Interface edits to an antibody Fv against bacterial thioredoxin

The starting design was an antibody Fv modelled across the active-site face of bacterial thioredoxin, a small disulfide-reducing protein.

Target sequence: MPASDTPLDVNATDFDDIIQQASVPVLVDFWASWCGPCQAAAPEVAKLAKSNAGKALVLKVNTEQQQALAARYGVRSIPFFAVFKNGQIHWQQAGLMSAAQLNQALHS

Starting design: VH: EVTLKESGPALVKPTQTLTLTCTFSGFSLSDPEVAVGWIRQPPGKALEWLANIYWIDKKLYNPSLKNRLTISKDTSKNQVVLTMTNMDPVDTATYYCARLYRLIFDVWGQGTMVTVSS VL: DIQMTQSPSSLSASVGDRVTITCLASEDIIGMLAWYQQKPGKAPKLLIYAADDLESGVPSRFSGSGSGTDYTLTISSLQPEDFATYYCQQYYSSSYTFGGGTKVEIK

Predicted starting complex, target first:
């Protein structure tokens, strides 16, 4: 694993492996490099990863590289966030979110 | 209430540079969820996207026009400026500015008609 | 660029008709598609975003559907104020593109 204090960029195979095997909550950020609001979200997602090191995993999925994965979860607006617990989606929200809001979703 | 208004010359001669200003109210480009874009429409023809500018100085341009377009902003004045070089009669169109909210053009200005002729 | 092909380019319909307009993307846009209505001499108005979500204030007779490359705008019962030109537009990529438009005319 990369250091648990940073978000991990994943492809579909790694995403599936992580979601199924994780014993902690997983926050996923669906994004694209051209997306202005996604750029505002990036430092918040980084704060979330740092403050939850060892307690949660934070993944980033690029929607232009992982079209099928984004489609599977109905991602039709970015940034899009989802929280997985025990391999199942627990919570999801489109739009810009703060680290505090994402942390609340991780631990709800 | 969110509003946008385009201003600039109605007539431009071929080869001249067009400068259009979008003045808006009801939102600020300091908000990361909004941006401003420009779209044009030749008489009787389809809409064509030109450029977007975001809360930071990130800019997107239509690739077919990229060498002719410059977009800039003055956040304190609630203004966005589009410059288009080397105008040609085929560039005759109504030019719109519009707000992007979460990547979608949700509010449009009334448009300004620009005619390019000698 | 992602090309957006609208069909038909124009249609004639009567008040009360069901109208269907299609939009084909040259590649998968994962539902990141908007529909706009434009009346003569007016700016476009957003109707639908995310392929099937109605913008606030848009009458429920408008609906969107589709996925992948194939998208549809439906007007379930055409009203006099619906005679206009309709455009689709993808926002999946960094280069936004519009369809060619569909003019809906009174029969």
């Amino acid at each position: 694993m990369p250091a648990s204090d940073t978000p991990l960029d994943v492809n579909a195979t790694d995403f599936d492996d992580i979601i199924q095997q994780a014993s902690v909550p997983v926050l996923v950020d669906f994004w694209a490099s051209w997306c202005g609001p996604c750029q505002a979200a990036a430092p918040e997602v980084a704060k979330l990863a740092k403050s939850n090191a060892g307690k949660a995993l934070v993944l980033k999925v690029n929607t232009e590289q992982q079209q099928a994965l984004a489609a599977r979860y109905g991602v039709r607006s970015i940034p899009f966030f989802a929280v997985f617990k025990n391999g199942q989606i627990h919570w999801q929200q489109a739009g810009l979110m703060s680290a505090a809001q994402l942390n609340q979703a991780l631990h709800s | 209430e969110v509003t946008l208004k385009e201003s600039g010359p109605a007539l431009v001669k071929p080869t001249q540079t067009l400068t259009l200003t979008c003045t808006f109210s009801g939102f600020s480009l300091s908000d990361p969820e909004v941006a401003v874009g420009w779209i044009r429409q030749p008489p009787g023809k389809a809409l064509e996207w030109l450029a977007n500018i975001y809360w930071i100085d990130k800019k997107l341009y239509n690739p077919s026009l990229k060498n002719r377009l410059t977009i800039s902003k003055d956040t304190s004045k609630n203004q966005v400026v589009l410059t288009m070089t080397n105008m040609d009669p085929v560039d005759t169109a109504t030019y719109y500015c519009a707000r992007l909210y979460r990547l979608i053009f949700d509010v449009w200005g009334q448009g300004t008609m620009v005619t390019v002729s000698s | 660029d992602i090309q957006m092909t609208q069909s038909p380019s124009s249609l004639s319909a009567s008040v009360g008709d069901r109208v269907t307009i299609t939009c084909l993307a040259s590649e998968d846009i994962i539902g990141m598609l908007a529909w706009y209505q434009q009346k003569p001499g007016k700016a476009p108005k957003l109707l639908i975003y995310a392929a099937d979500d109605l913008e606030s204030g848009v009458p429920s007779r408008f609906s969107g559907s589709g996925s992948g490359t194939d998208y549809t705008l439906t007007i379930s019962s055409l009203q006099p104020e619906d005679f206009a030109t309709y455009y689709c537009q993808q926002y999946y990529s960094s280069s936004y593109t519009f369809g060619g438009g569909t003019k809906v005319e009174i029969k």

All structures and outcomes here were predicted by computer, and binding was never measured. Numbering is sequential along each chain, and antibody residues are marked heavy or light.

Both chains surrounded target Trp34. The heavy chain also covered the target's Cys35 to Ala40 stretch, Ile78 and Leu96, while the light chain met target Thr63, Glu64, Gln67 and Arg76. This design was the first baseline, the running best against which each variant was compared.

The first variant put leucine in place of heavy Pro32, which rested on target Ala40 and Leu96, and isoleucine in place of heavy Leu103, which touched target Trp34, Cys35, Pro37 and Ile78. It came out far behind in the prediction. No reliable pose emerged, so lost loop rigidity and altered side-chain branching both remained possible causes.

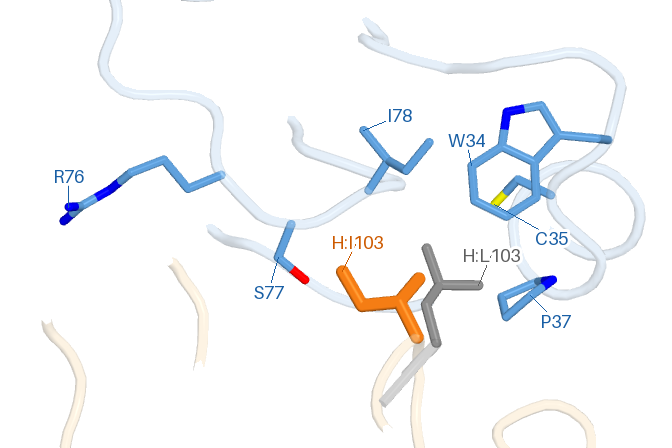
Isoleucine (orange) in place of heavy Leu103 (gray), overlaid on the baseline pose near target Trp34, Cys35, Pro37 and Ile78 (blue). These views use one predicted model apiece and draw its polar contacts as dashes; the description keeps to bonds found in a majority of the models.

Next came proline in place of heavy Lys58 and tyrosine in place of light Ser94, two residues that flanked target Trp34. The pair was computed to be strongly unfavorable. The antibody could not be placed with confidence; proline may have distorted the backbone, or tyrosine crowded the indole.

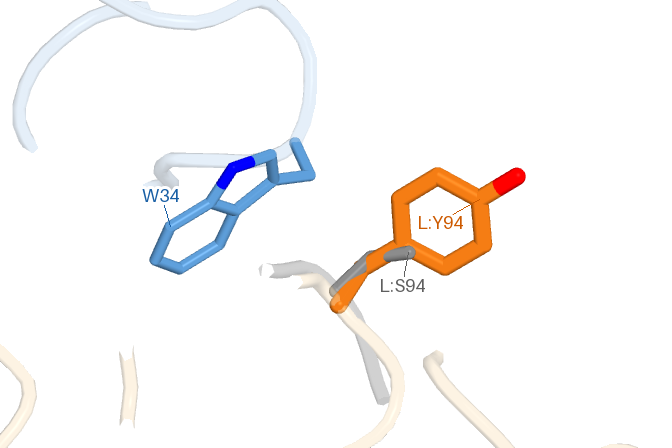
Tyrosine in place of light Ser94, overlaid on the baseline pose beside target Trp34.

Phenylalanine in place of heavy Tyr54, which lay against target Gly36, was combined with tyrosine in place of light Met32, which lay against target Arg76. The prediction put this variant far behind. Without a dependable pose, the lost hydroxyl and the added bulk could not be judged separately.

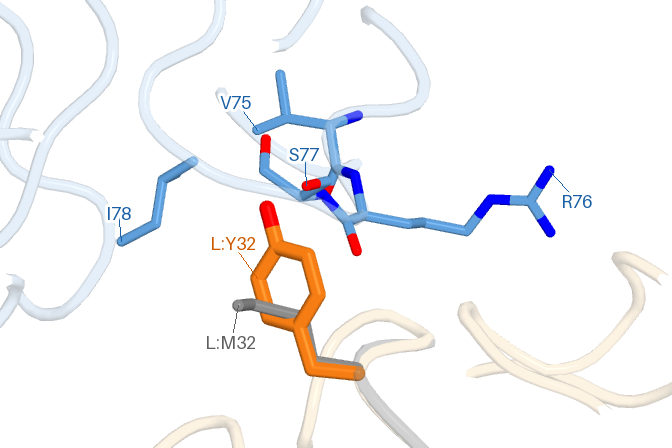
Tyrosine in place of light Met32, overlaid on the baseline pose beside target Val75 to Ile78.

A single edit put phenylalanine in place of light Tyr92, which touched target Glu64 and Gln67 and hydrogen-bonded to Gln67 and the Thr63 backbone. This was computed to be favorable and became the baseline. The ring now lay against all three target residues without those bonds, suggesting that the hydroxyl had not repaid the cost of burying it.

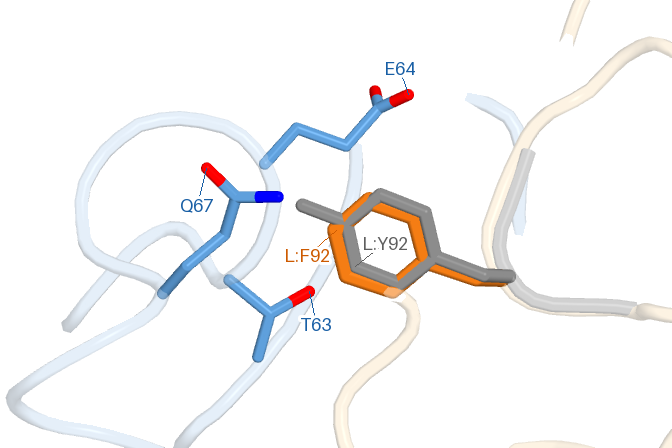
Phenylalanine in place of light Tyr92, with target Thr63, Glu64 and Gln67.

Serine was then tried in place of light Ile30, which leaned on target Gln67. It came out behind in the prediction. Serine hydrogen-bonded to the target's Val75 backbone, but light Met32 shifted from target Ile78 to Val75, and heavy Leu103 lost target Pro37. The new bond apparently did not make up for lost nonpolar packing.

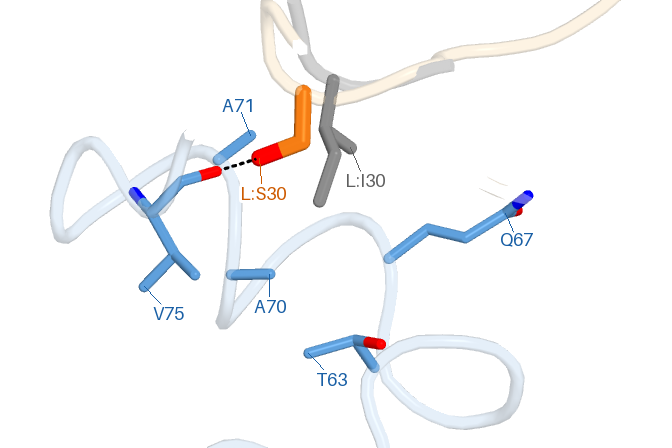
Serine in place of light Ile30, with target Gln67 and Val75.

Another variant carried glutamate in place of light Asp52, the salt-bridge partner of target Arg76, and arginine in place of light Phe92, which covered target Thr63, Glu64 and Gln67. The computed effect was unfavorable. Both new side chains only grazed the target, light Asp28 and Ala50 lost their backbone hydrogen bonds to it, and light Tyr96 left target Trp34. The light chain seemed to have loosened, though either edit could have been responsible.

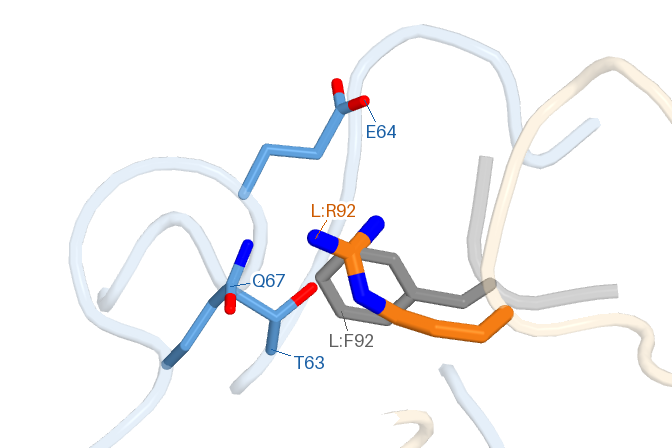
Arginine in place of light Phe92, with target Thr63, Glu64 and Gln67.

Phenylalanine went in place of light Met32, which in this baseline touched target Arg76 and Ile78. In the prediction it fell behind. The ring spread along target Val75 to Ile78 and light Ile30 reached target Ala71, but light Tyr96 lost target Trp34. A rigid ring may have displaced neighbors that flexible methionine accommodated.

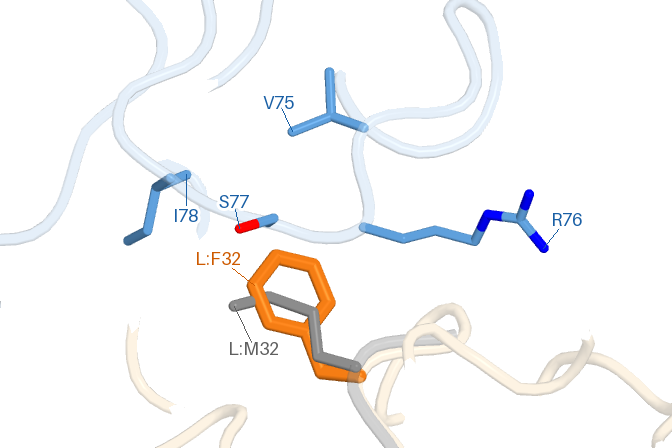
Phenylalanine in place of light Met32, with target Val75 to Ile78.

Isoleucine was put in place of both heavy Leu60, which touched target Trp34, and heavy Arg102, which skimmed target Ser77, Ala94 and Gly95. Together they were computed to be unfavorable. Neither isoleucine made more than glancing contact, and although heavy Trp55 gained packing against target Gly36, heavy Leu103 lost target Pro37. Looser packing around the active site was a plausible cause.

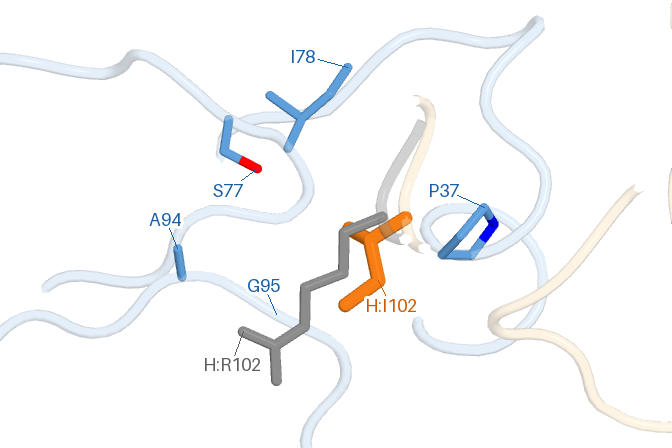
Isoleucine in place of heavy Arg102, with target Pro37, Ser77, Ile78, Ala94 and Gly95.

Aspartate in place of heavy Glu33, which rested on target Leu96, came with leucine in place of heavy Phe105, which had no consistent target contact. The variant came out about level in the prediction and was not kept. Aspartate only brushed target Pro37 and Leu96, leucine stayed off the target, and light Ile30 gained target Val75. Small losses and gains may have cancelled.

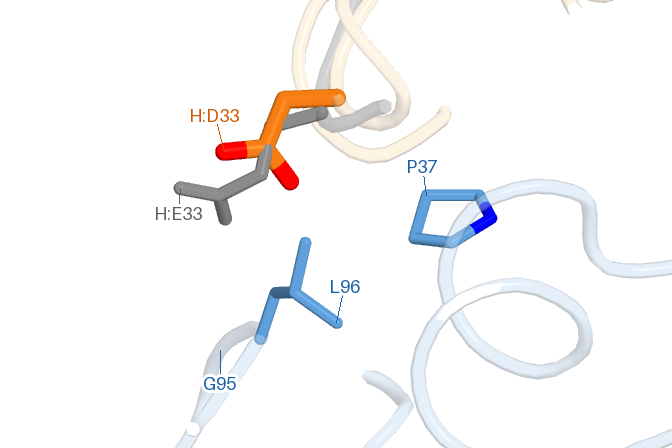
Aspartate in place of heavy Glu33, with target Pro37, Gly95 and Leu96.

The next edits were leucine in place of heavy Ile56, which touched target Gln39, and valine in place of heavy Leu103, which spanned target Trp34, Cys35, Pro37 and Ile78. They were computed to be unfavorable. The new leucine made no lasting contact, and valine kept only target Trp34. Contacts gained elsewhere, including heavy Arg102 on target Gly95, apparently did not compensate.

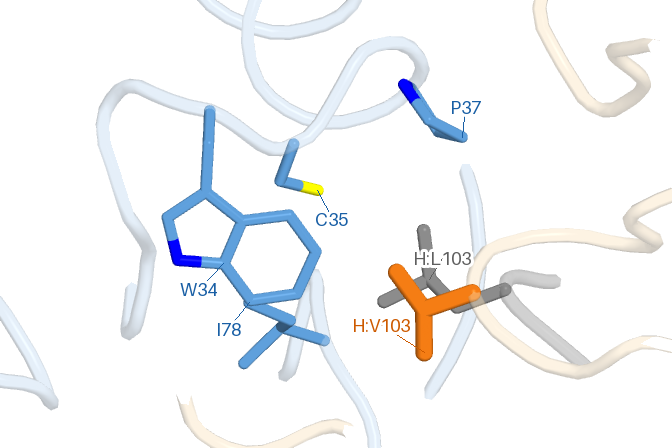
Valine in place of heavy Leu103, with target Trp34, Cys35, Pro37 and Ile78.

Methionine in place of heavy Glu33, on target Leu96, was paired with glutamate in place of light Met32, on target Arg76 and Ile78. This pairing came out far behind in the prediction, with no trustworthy pose. A charge beside nonpolar target Ile78 might have been costly, but there were no contacts to confirm it.

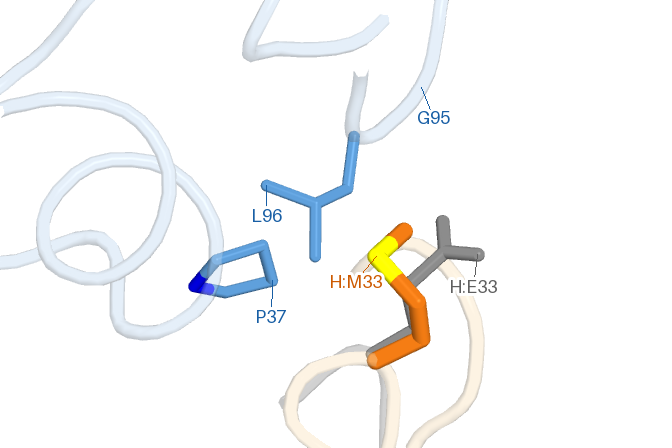
Methionine in place of heavy Glu33, overlaid on the baseline pose near target Pro37, Gly95 and Leu96.

Aspartate went in place of light Ile30, which touched target Gln67, and tyrosine in place of light Asp52, which paired with target Arg76. The result was computed to be highly unfavorable, and the pose was uncertain. Removing the arginine's counter-charge or adding charge at a packing position could each have contributed.

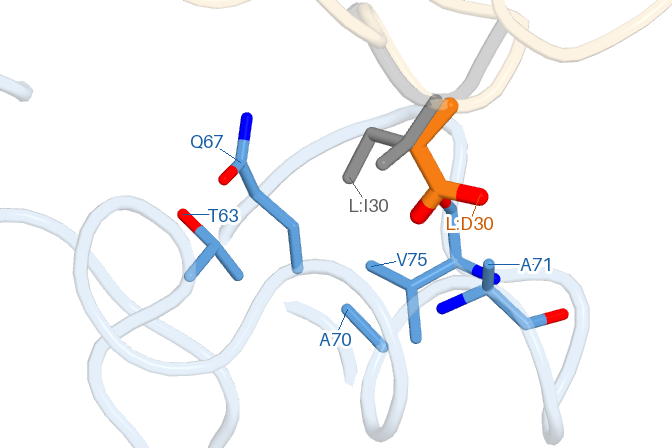
Aspartate in place of light Ile30, overlaid on the baseline pose near target Gln67, Ala70, Ala71 and Val75.

Methionine in place of heavy Lys58, which flanked target Trp34, accompanied tryptophan in place of heavy Leu103, which sat among target Trp34, Cys35, Pro37 and Ile78. The prediction left this variant far behind and gave no convincing placement. Tryptophan may have been too large for that site, although its effect was not isolated.

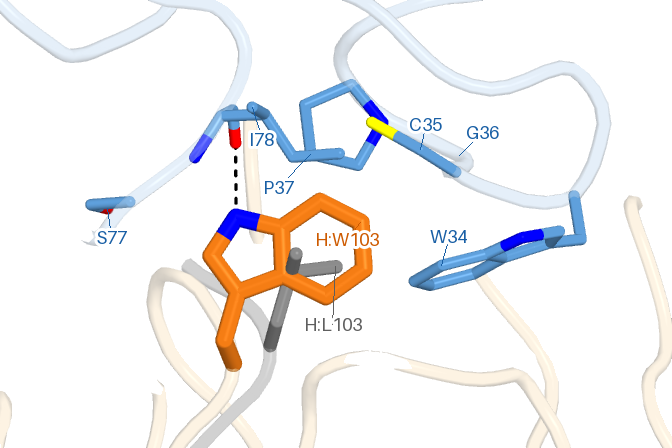
Tryptophan in place of heavy Leu103, with target Trp34 to Pro37, Ser77 and Ile78.

Two earlier edits were then combined: phenylalanine in place of heavy Tyr54, which now touched target Gly36 and Pro37, and glutamate in place of light Asp52, the partner of target Arg76. The variant came out ahead in the prediction, and both edits joined the baseline. Phenylalanine kept the ring's contacts, while glutamate kept the salt bridge and also lay against the arginine. A less polar ring or a longer acid could have supplied the gain. Their earlier setbacks therefore probably depended on the edits that accompanied them.

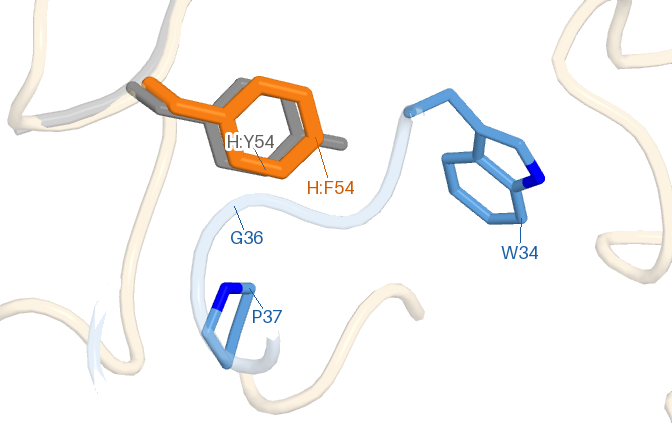
Phenylalanine in place of heavy Tyr54, with target Trp34, Gly36 and Pro37.

On that baseline, leucine went in place of heavy Phe54, over target Gly36 and Pro37, and isoleucine in place of light Met32, against target Arg76 and Ile78. These edits were computed to be markedly unfavorable. No pose was secure enough to show whether losing the flat ring or the unbranched chain mattered more.

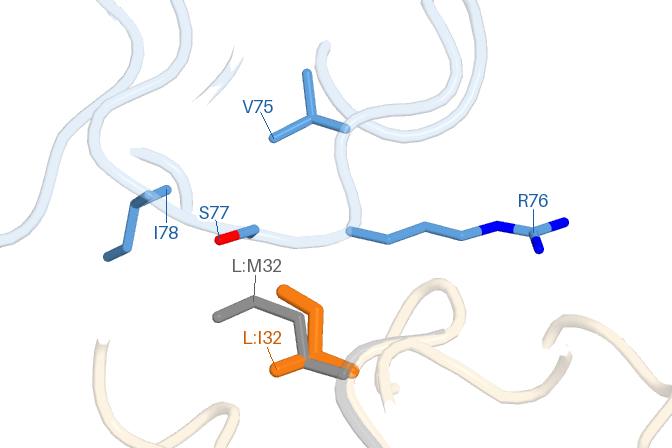
Isoleucine in place of light Met32, overlaid on the baseline pose beside target Val75 to Ile78.

Leucine in place of light Phe92, which covered target Thr63, Glu64 and Gln67, was tried with lysine in place of light Ser93, which grazed target Trp34 and Glu64. The two came out behind in the prediction. Leucine retained only target Gln67 and lysine remained peripheral, pointing tentatively to the loss of the ring's broad surface.

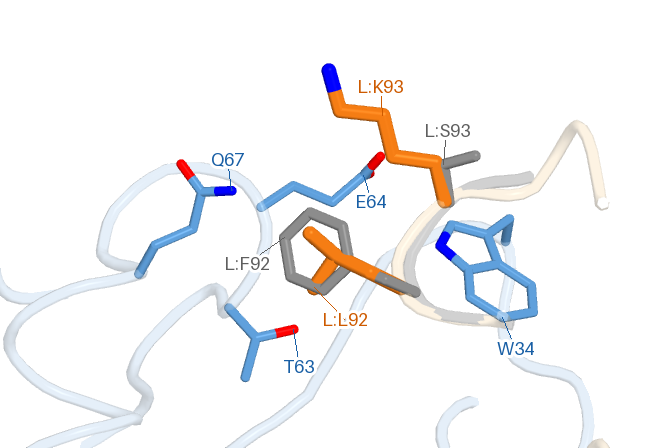
Leucine and lysine in place of light Phe92 and Ser93, with target Trp34, Thr63, Glu64 and Gln67.

Serine alone was put in place of light Phe92, on the same target patch of Thr63, Glu64 and Gln67. It was computed to be unfavorable. Serine scarcely reached target Trp34 and Glu64, light Tyr91 lost its hydrogen bond to the target's Arg76 backbone, and light Tyr96 left target Trp34. The ring probably helped seat the whole loop.

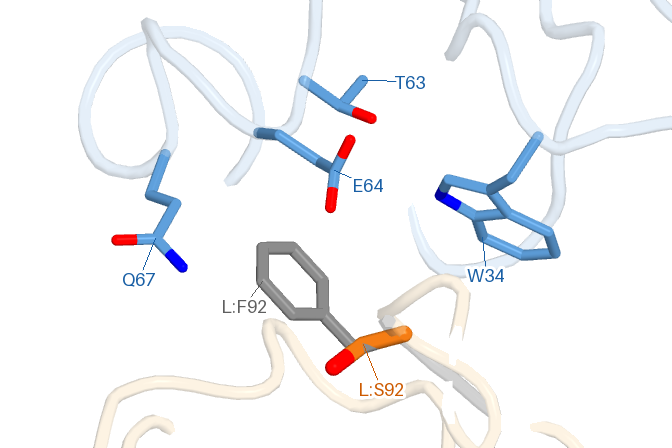
Serine in place of light Phe92, with target Trp34, Thr63, Glu64 and Gln67.

Valine in place of heavy Leu103, which touched target Trp34, Cys35, Pro37 and Ile78, was paired with threonine in place of light Ile30, which touched target Gln67. The prediction placed the variant behind. Threonine met target Ala70 and Ala71 and hydrogen-bonded to the Val75 backbone, but valine reached only target Trp34 and Cys35, and heavy Glu33 lost its hydrogen bond to target Leu96. Light Met32 also left target Ile78, whose reduced cover may have outweighed the gains.

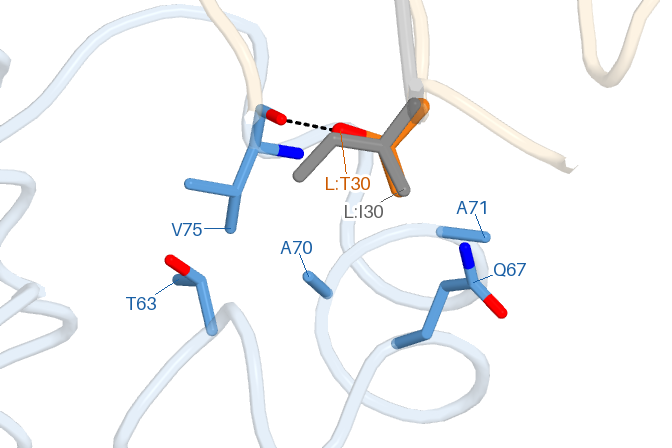
Threonine in place of light Ile30, with target Gln67, Ala70, Ala71 and Val75.

The best design overall carried phenylalanine in place of light Tyr92, phenylalanine in place of heavy Tyr54 and glutamate in place of light Asp52. It came out far ahead of the start in the prediction, with a confidently modelled interface.

Final design: VH: EVTLKESGPALVKPTQTLTLTCTFSGFSLSDPEVAVGWIRQPPGKALEWLANIFWIDKKLYNPSLKNRLTISKDTSKNQVVLTMTNMDPVDTATYYCARLYRLIFDVWGQGTMVTVSS VL: DIQMTQSPSSLSASVGDRVTITCLASEDIIGMLAWYQQKPGKAPKLLIYAAEDLESGVPSRFSGSGSGTDYTLTISSLQPEDFATYYCQQYFSSSYTFGGGTKVEIK

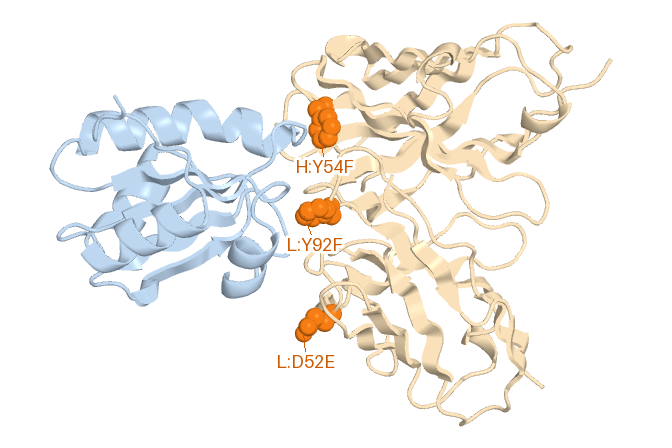
The final complex, with thioredoxin pale blue, the antibody pale orange and the side chains that differ from the start as orange spheres.

Against this target, the predictions favored phenylalanine at light 92, over target Thr63, Glu64 and Gln67, the only gain traced to a single edit. They also favored phenylalanine at heavy 54, over target Gly36 and Pro37, together with glutamate at light 52 against target Arg76. Around these sat the retained contacts: heavy Lys58 and Leu60 and light Ser94 and Tyr96 enclosing target Trp34, and hydrogen bonds to the target backbone from heavy Glu33, heavy Trp55 and light Tyr91.

Elsewhere the predictions favored closely fitting nonpolar side chains: leucine at heavy 103 between the target's active site and Ile78, flexible methionine at light 32, and isoleucine at light 30. They disfavored smaller, beta-branched or much larger residues at heavy 103, though only in paired edits, as well as rings at light 32, polar residues at light 30 and loss of the ring at light 92. New contacts at the rim did not bring a predicted gain when packing against target Trp34, Pro37 or Ile78 was given up.